# A Nanobody Against the Strands of a Cupin Domain

A protein surface made largely of β-strands and rich in charged and polar side chains poses a hard problem: water already suits it well, and a binder must make up for the water it displaces. The site considered here, on an (S)-ureidoglycine aminohydrolase cupin domain-containing protein from Micrococcales, mixes carboxylates, basic groups and hydroxyls with a short proline-bearing loop.

The target sequence is: MSYRLWAREDLRTGIWEVTPGEFKSTRPGYDEICQILSGSGTITEPDGSSFEIGPGTLFVTPAGWEGHWTIRETVRKMWVVKNVPADAEQ

The starting binder, a 123-residue nanobody (VHH), is: QVQLVETGGGLVQAGGSLRLSCVASGGITSNYWMGWFRQAPGKERDFVAGIILSSGSTYYQDSVKGRFTISRDNAKNTVYLQMNSLKPEDTAVYYCKANEIPRDSSRYPLPVWGRGTLVTVSS

Backbone model:
């Protein structure tokens, strides 16, 4: 579940929440700054490397990023999304 | 202690196909990522393809998308790499890797590597 708190042109921020489970996540055309507010889990990147997420964890998923989320306890996340400008569109 | 054995390497002409197998033993579970890396002479070991054993989600380096397919057989604890449309630049030693996905922040599992299998693609 995701809900937006604020937005302008190419920038938006909000809150996201997910119950335990696993899923693949991607970032088509945008960067996302993430801070975990509550919960726990593991993010596994395409090459098998991983890092833990929990309250206070701050990380960035740049445009084109892929990763696997394993959620152990319901995660609540604040996010900031910045669209990546395409040079051909400027 | 997880152990990995790769098979299926060999010599093949450009445009040909090979299928690599990686058999895991010693306590592998569905809570693992498994995948393939390759190392050409004088180069660093590069990611090729990966799979999450629990979900079957797959990941590929861009240069192999559409040509290589990773798959799993959890009943046999085996991961496969089907390599089609092979090119001379695919020549490398191919290594299987396994990572346990951490279940809590107190654990720091180390990756496990196989010994590698040589793939040579002749022009």

Residues are numbered sequentially along each chain, not by an antibody convention. All structures and binding outcomes here are computed predictions, not measurements. Each step makes a change to the parent sequence, meaning the best design up to that point.

## 1. Ser54Pro

Ser54, in the binder's CDR2, hydrogen-bonds to target Glu22. Against the target, the Ser54Pro variant is predicted to perform worse than the parent sequence.

No reliable bound arrangement emerges. Proline has neither a hydroxyl nor a backbone NH to offer a carboxylate, and its ring may also distort the loop. Serine stays.

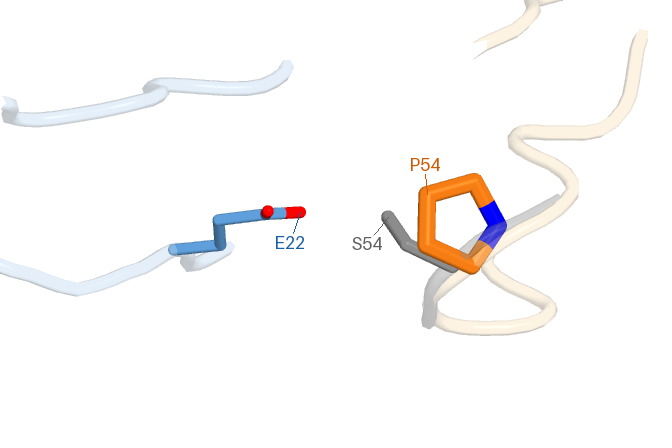
Ser54Pro beside target Glu22, with the old side chain in gray, the new one in orange and target residues in blue. These views use one predicted model apiece and draw its polar contacts as dashes; the text counts only contacts that most of the models share.

## 2. Tyr59Arg

Binder Tyr59, also in CDR2, lies against target Lys24, Pro46 and Glu66. With Tyr59Arg, the nanobody is expected to bind far more loosely, and the change is dropped.

The variant cannot be placed with confidence. Arginine could in principle pair with Glu66, but that apparently does not replace a flat ring resting on proline and the aliphatic parts of charged side chains.

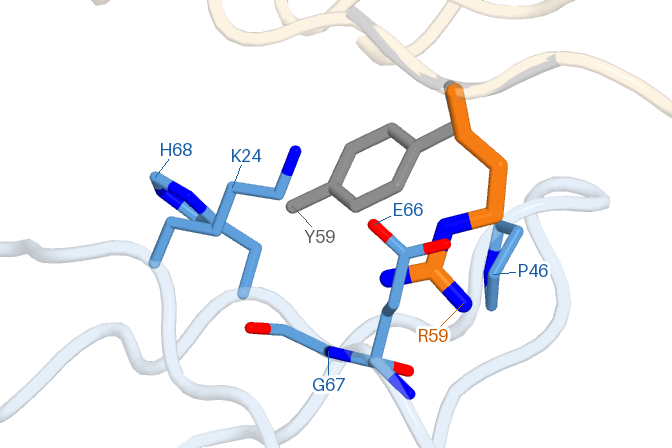
Tyr59Arg laid onto the parent's pose, with target Lys24, Pro46 and Glu66.

## 3. Trp33Gln

Trp33, in the binder's CDR1, covers target Thr44, Pro46, Asp47 and Gly48 and hydrogen-bonds to the Pro46 backbone. Compared with the parent sequence, Trp33Gln is computed to be far worse.

Its binding geometry is uncertain. Glutamine can still donate a hydrogen bond, so the likely loss is the broad, rigid indole that spans the target loop. Tryptophan is retained.

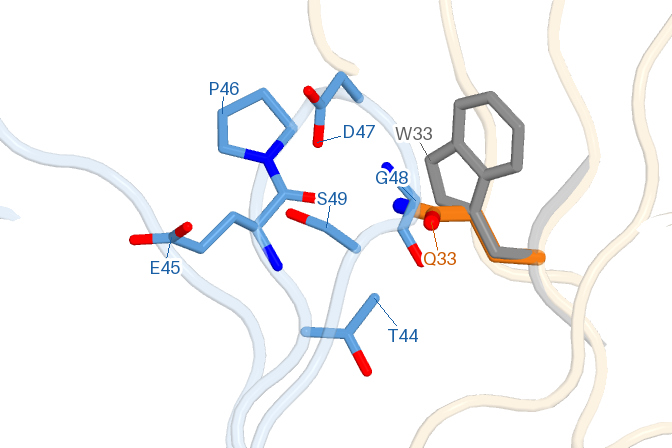
Trp33Gln superimposed on the parent's pose, alongside target residues Thr44 through Ser49.

## 4. Pro102Ser

In the binder's CDR3, Pro102 rests on target Thr42, while its backbone hydrogen-bonds to Thr42 and Arg72. The Pro102Ser variant shows poorer predicted binding and is set aside.

Serine keeps no lasting contact with the target. Proline restricts backbone rotation, and it probably holds this stretch in a shape suited to those hydrogen bonds.

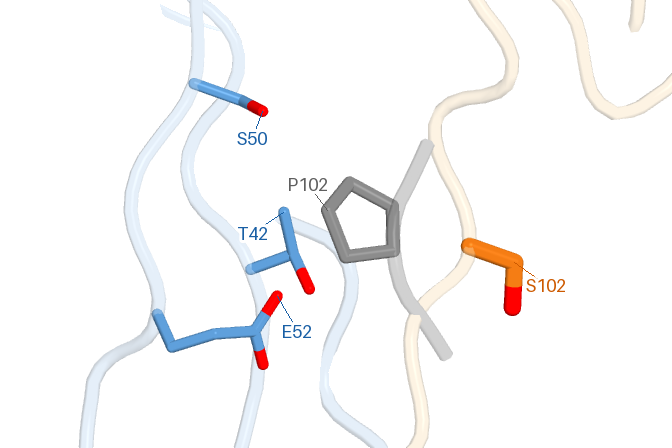
Pro102Ser with target Thr42, Ser50 and Glu52.

## 5. Tyr59Lys

This change puts a flexible amine-tipped chain where binder Tyr59 meets target Lys24, Pro46 and Glu66. Under Tyr59Lys, the interface is predicted to become much weaker, so tyrosine stays.

No dependable pose is found. As with arginine, a positive charge near Glu66 seems a poor exchange for aromatic packing.

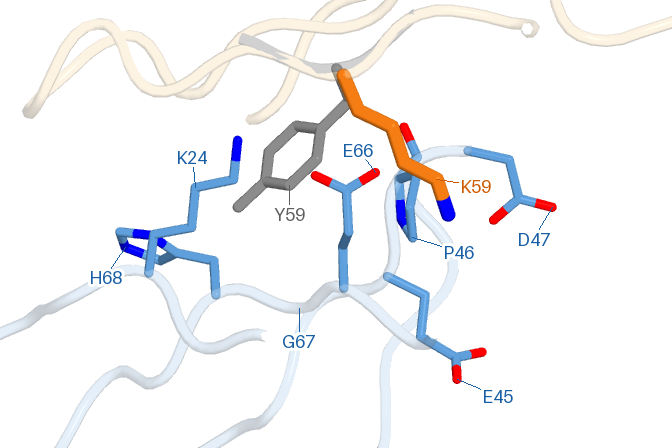
Tyr59Lys laid onto the parent's pose, among target residues including Lys24, Pro46 and Glu66.

## 6. Ile52Leu

Ile52, in the binder's CDR2, sits against target His68. For Ile52Leu, predicted affinity declines steeply from that of the parent sequence, and isoleucine is kept.

The modelled complex is too uncertain to show what leucine touches. The two residues are isomers of similar hydrophobicity, which suggests that shape matters: branching at the β-carbon may fit His68 or support the binder's local structure.

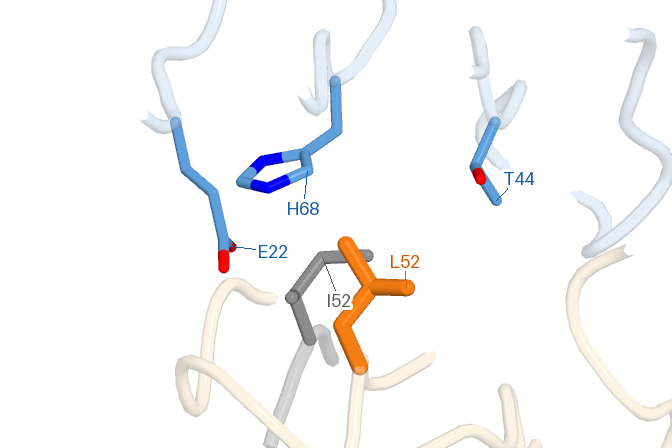
Ile52Leu with target Glu22, Thr44 and His68.

## 7. Tyr59Val

Valine offers a small hydrophobic group in place of the binder ring that contacts target Lys24, Pro46 and Glu66. Against the target, the Tyr59Val variant is predicted to perform far worse than the parent sequence and is discarded.

It has no well-defined bound position. Added charge therefore cannot be the whole explanation at this site, and valine is probably too short to cover what tyrosine covers.

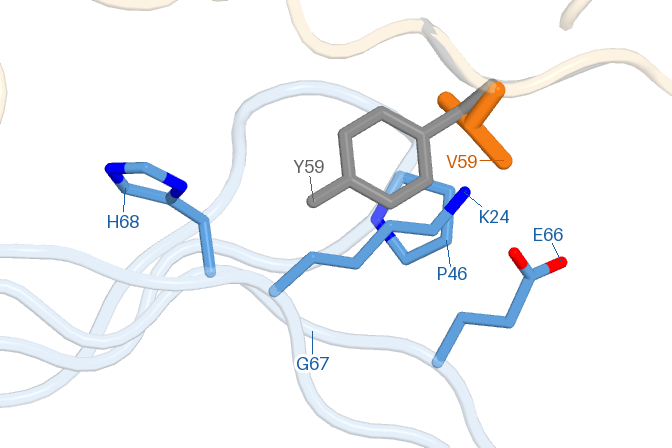
Tyr59Val overlaid on the parent's pose, with target Lys24, Pro46 and Glu66.

## 8. Tyr59Glu

Here a carboxylate replaces the ring of binder Tyr59, beside target Lys24, Pro46 and Glu66. With Tyr59Glu, the nanobody is expected to bind far more loosely, and the parent sequence stands.

There is no trustworthy geometry in which to look for a salt bridge to Lys24. Repulsion from Glu66 may contribute, but the missing tyrosine ring is what this variant shares with the earlier ones.

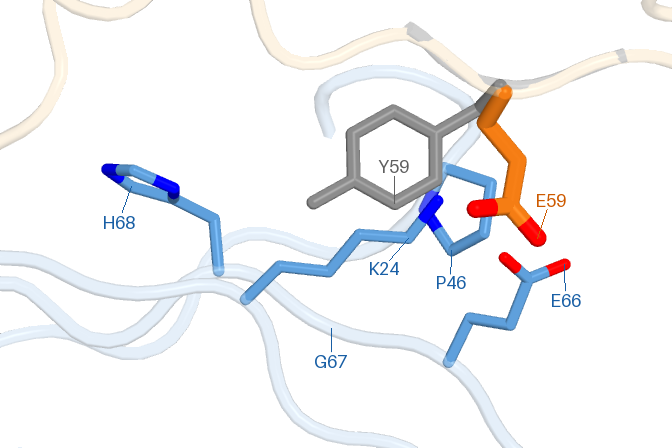
Tyr59Glu laid onto the parent's pose, with target Lys24, Pro46 and Glu66.

## 9. Asp104Ser

Asp104, in the binder's CDR3, only grazes target Glu52 and Arg72. Compared with the parent sequence, Asp104Ser is computed to be better, and this variant becomes the new parent.

Serine brushes the same two residues, so the contacts do not explain the gain. One possibility is that a small neutral group avoids repulsion from Glu52 and costs less to partly desolvate.

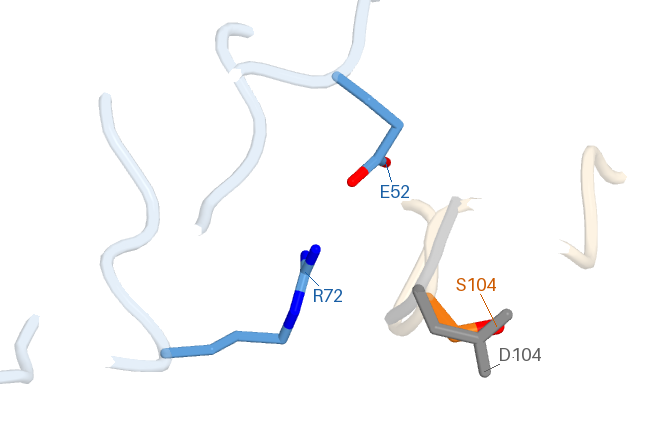
Asp104Ser near target Glu52 and Arg72.

## 10. Ser104Met

The binder's newly installed Ser104 lightly touches target Glu52 and Arg72. The Ser104Met variant shows poorer predicted binding, so serine is carried forward.

Methionine keeps only a glancing contact with Glu52. Neutrality alone appears insufficient, perhaps because a long nonpolar chain finds little to bury against at this charged edge.

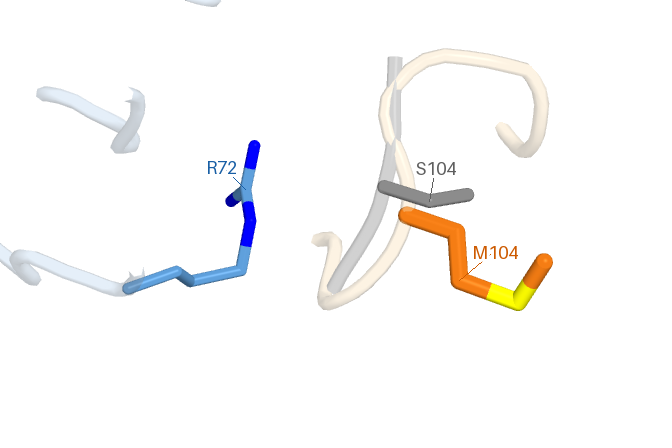
Ser104Met near target Arg72.

## 11. Ser105Ala

The next binder residue, Ser105, lies against target Glu52. Under Ser105Ala, the interface is predicted to become neither stronger nor weaker, and the change is not adopted.

Alanine preserves the Glu52 contact, suggesting that the hydroxyl is dispensable. The backbone hydrogen bond from binder Pro102 to target Arg72 disappears, with no evident net cost.

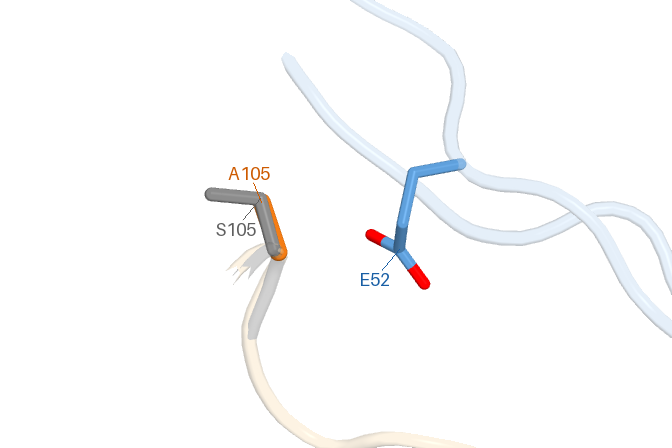
Ser105Ala beside target Glu52.

## 12. Trp33His

Histidine brings a smaller aromatic ring to binder position 33, where tryptophan spans target Thr44, Pro46, Asp47 and Gly48 and bonds to the Pro46 backbone. For Trp33His, predicted affinity falls far below that of the parent sequence, which is retained.

No convincing pose results. Taken with glutamine, this suggests that neither a donor nor a small ring can substitute for the indole's size and geometry.

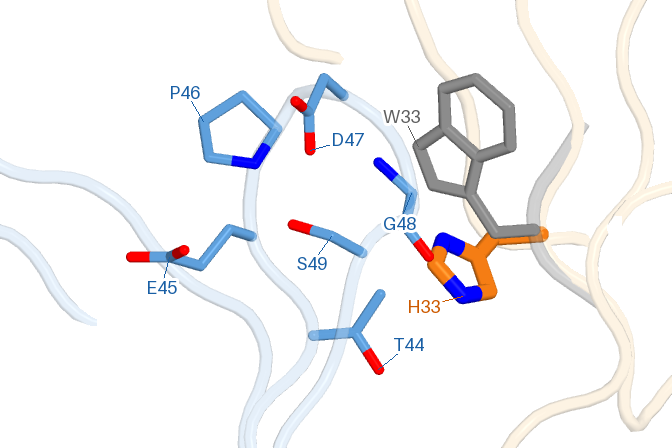
Trp33His superimposed on the parent's pose, alongside target residues Thr44 through Ser49.

## 13. Tyr59Leu

In the current parent, binder Tyr59 contacts target Lys24, Pro46, Glu66 and Gly67 and hydrogen-bonds to the His68 backbone. Against the target, the Tyr59Leu variant is predicted to perform far worse, and tyrosine again stays.

Its placement remains unresolved. Leucine is larger than valine, but it lacks both the flat face and the hydroxyl that probably suit tyrosine to this patch.

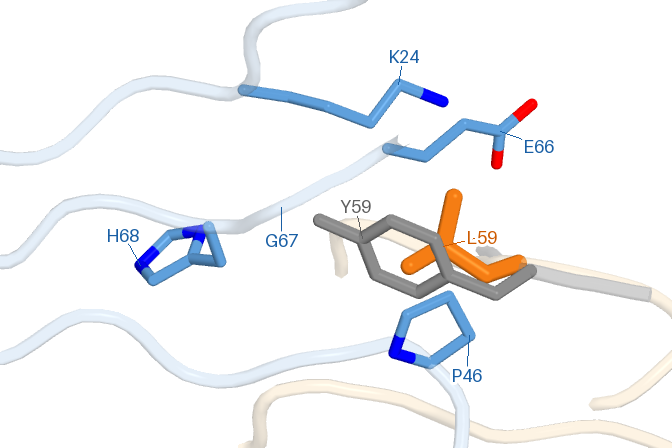
Tyr59Leu with target Lys24, Pro46, Glu66, Gly67 and His68.

## 14. Arg107Ser

Arg107, in the binder's CDR3, makes no persistent contact with the target. With Arg107Ser, the nanobody is expected to bind more tightly, and the change joins Asp104Ser in the parent sequence.

Serine makes no persistent contact either, leaving the gain without a direct explanation. An indirect effect on the conformation of CDR3 is plausible.

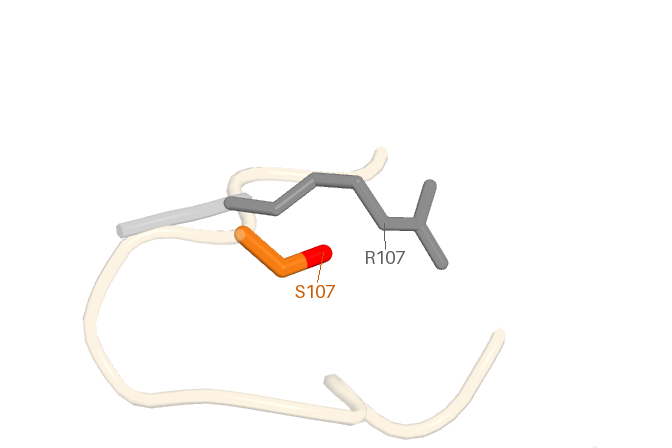
Arg107Ser, with no target residue close enough to be drawn.

## 15. Pro102Thr

Binder Pro102 still rests on target Thr42 and makes backbone hydrogen bonds to Thr42 and Arg72. Compared with the parent sequence, Pro102Thr is computed to be far worse and is dropped.

Threonine keeps those hydrogen bonds but leans on target Glu52 instead, and binder Ile101 also loses its packing against Thr42. Since serine likewise gives up Thr42, proline's likely role is to seat this part of the loop there, which the hydrogen bonds alone do not ensure.

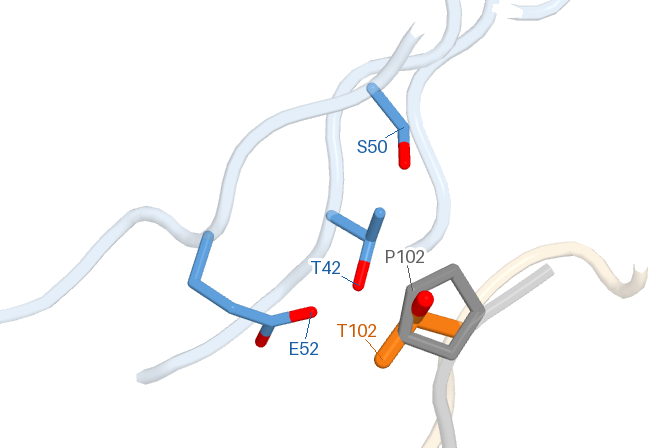
Pro102Thr with target Thr42, Ser50 and Glu52.

## 16. Arg103Asn

Arg103, in the binder's CDR3, hydrogen-bonds through its backbone to target Arg72. The Arg103Asn variant shows poorer predicted binding, so arginine remains.

Asparagine makes the same bond, and the contacts give no reason for the decline. Arginine may favor the loop's bound shape or complement the site's net negative charge from a distance.

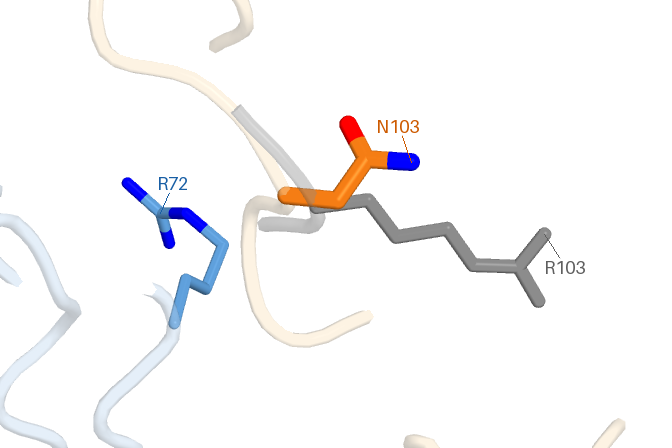
Arg103Asn beside target Arg72.

## 17. Ser105His

In the present parent, binder Ser105 only skims target Glu52 and Arg72. Under Ser105His, the interface is predicted to become weaker, and serine is kept.

Histidine makes the same faint contacts, so the cause is unclear. Because alanine is tolerated, added bulk is a likelier explanation than loss of the hydroxyl.

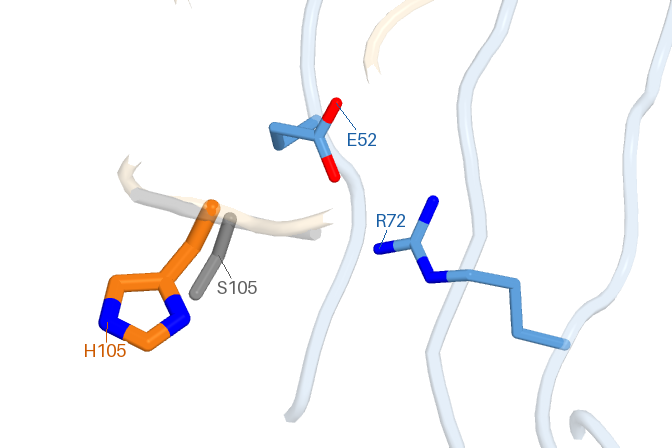
Ser105His near target Glu52 and Arg72.

## The resulting design and the target's preferences

The best design carries Asp104Ser/Arg107Ser. It is predicted to bind far better than the starting nanobody, and its interface is modelled with moderate confidence.

Its sequence is: QVQLVETGGGLVQAGGSLRLSCVASGGITSNYWMGWFRQAPGKERDFVAGIILSSGSTYYQDSVKGRFTISRDNAKNTVYLQMNSLKPEDTAVYYCKANEIPRSSSSYPLPVWGRGTLVTVSS

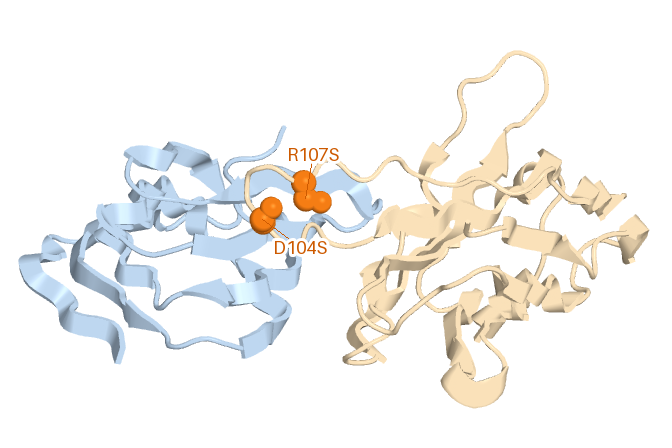
The whole final complex, with the target in pale blue, the binder in pale orange and the Asp104Ser/Arg107Ser side chains as orange spheres.

The predictions favor large aromatic side chains around the target's Pro46 loop: tryptophan at binder position 33 and tyrosine at 59, each combining broad packing with a hydrogen bond to the target backbone. Binder Phe37, Phe47, Lys97 and Asn99 also contact the target's Pro46 to Gly48 stretch, although no step tests them. In CDR2, the preferred residues are β-branched Ile52 against target His68 and the hydrogen-bonding Ser54 beside target Glu22.

In the binder's CDR3, the predictions favor Pro102, seated with Ile101 on target Thr42, followed by arginine at 103. Small neutral residues suit the periphery: serine at 104 and 107, and serine or alanine at 105. The predictions disfavor charged or aliphatic replacements for Tyr59, smaller substitutes for Trp33, leucine at 52, proline at 54, loss of the proline at 102, and bulky side chains at 104 or 105.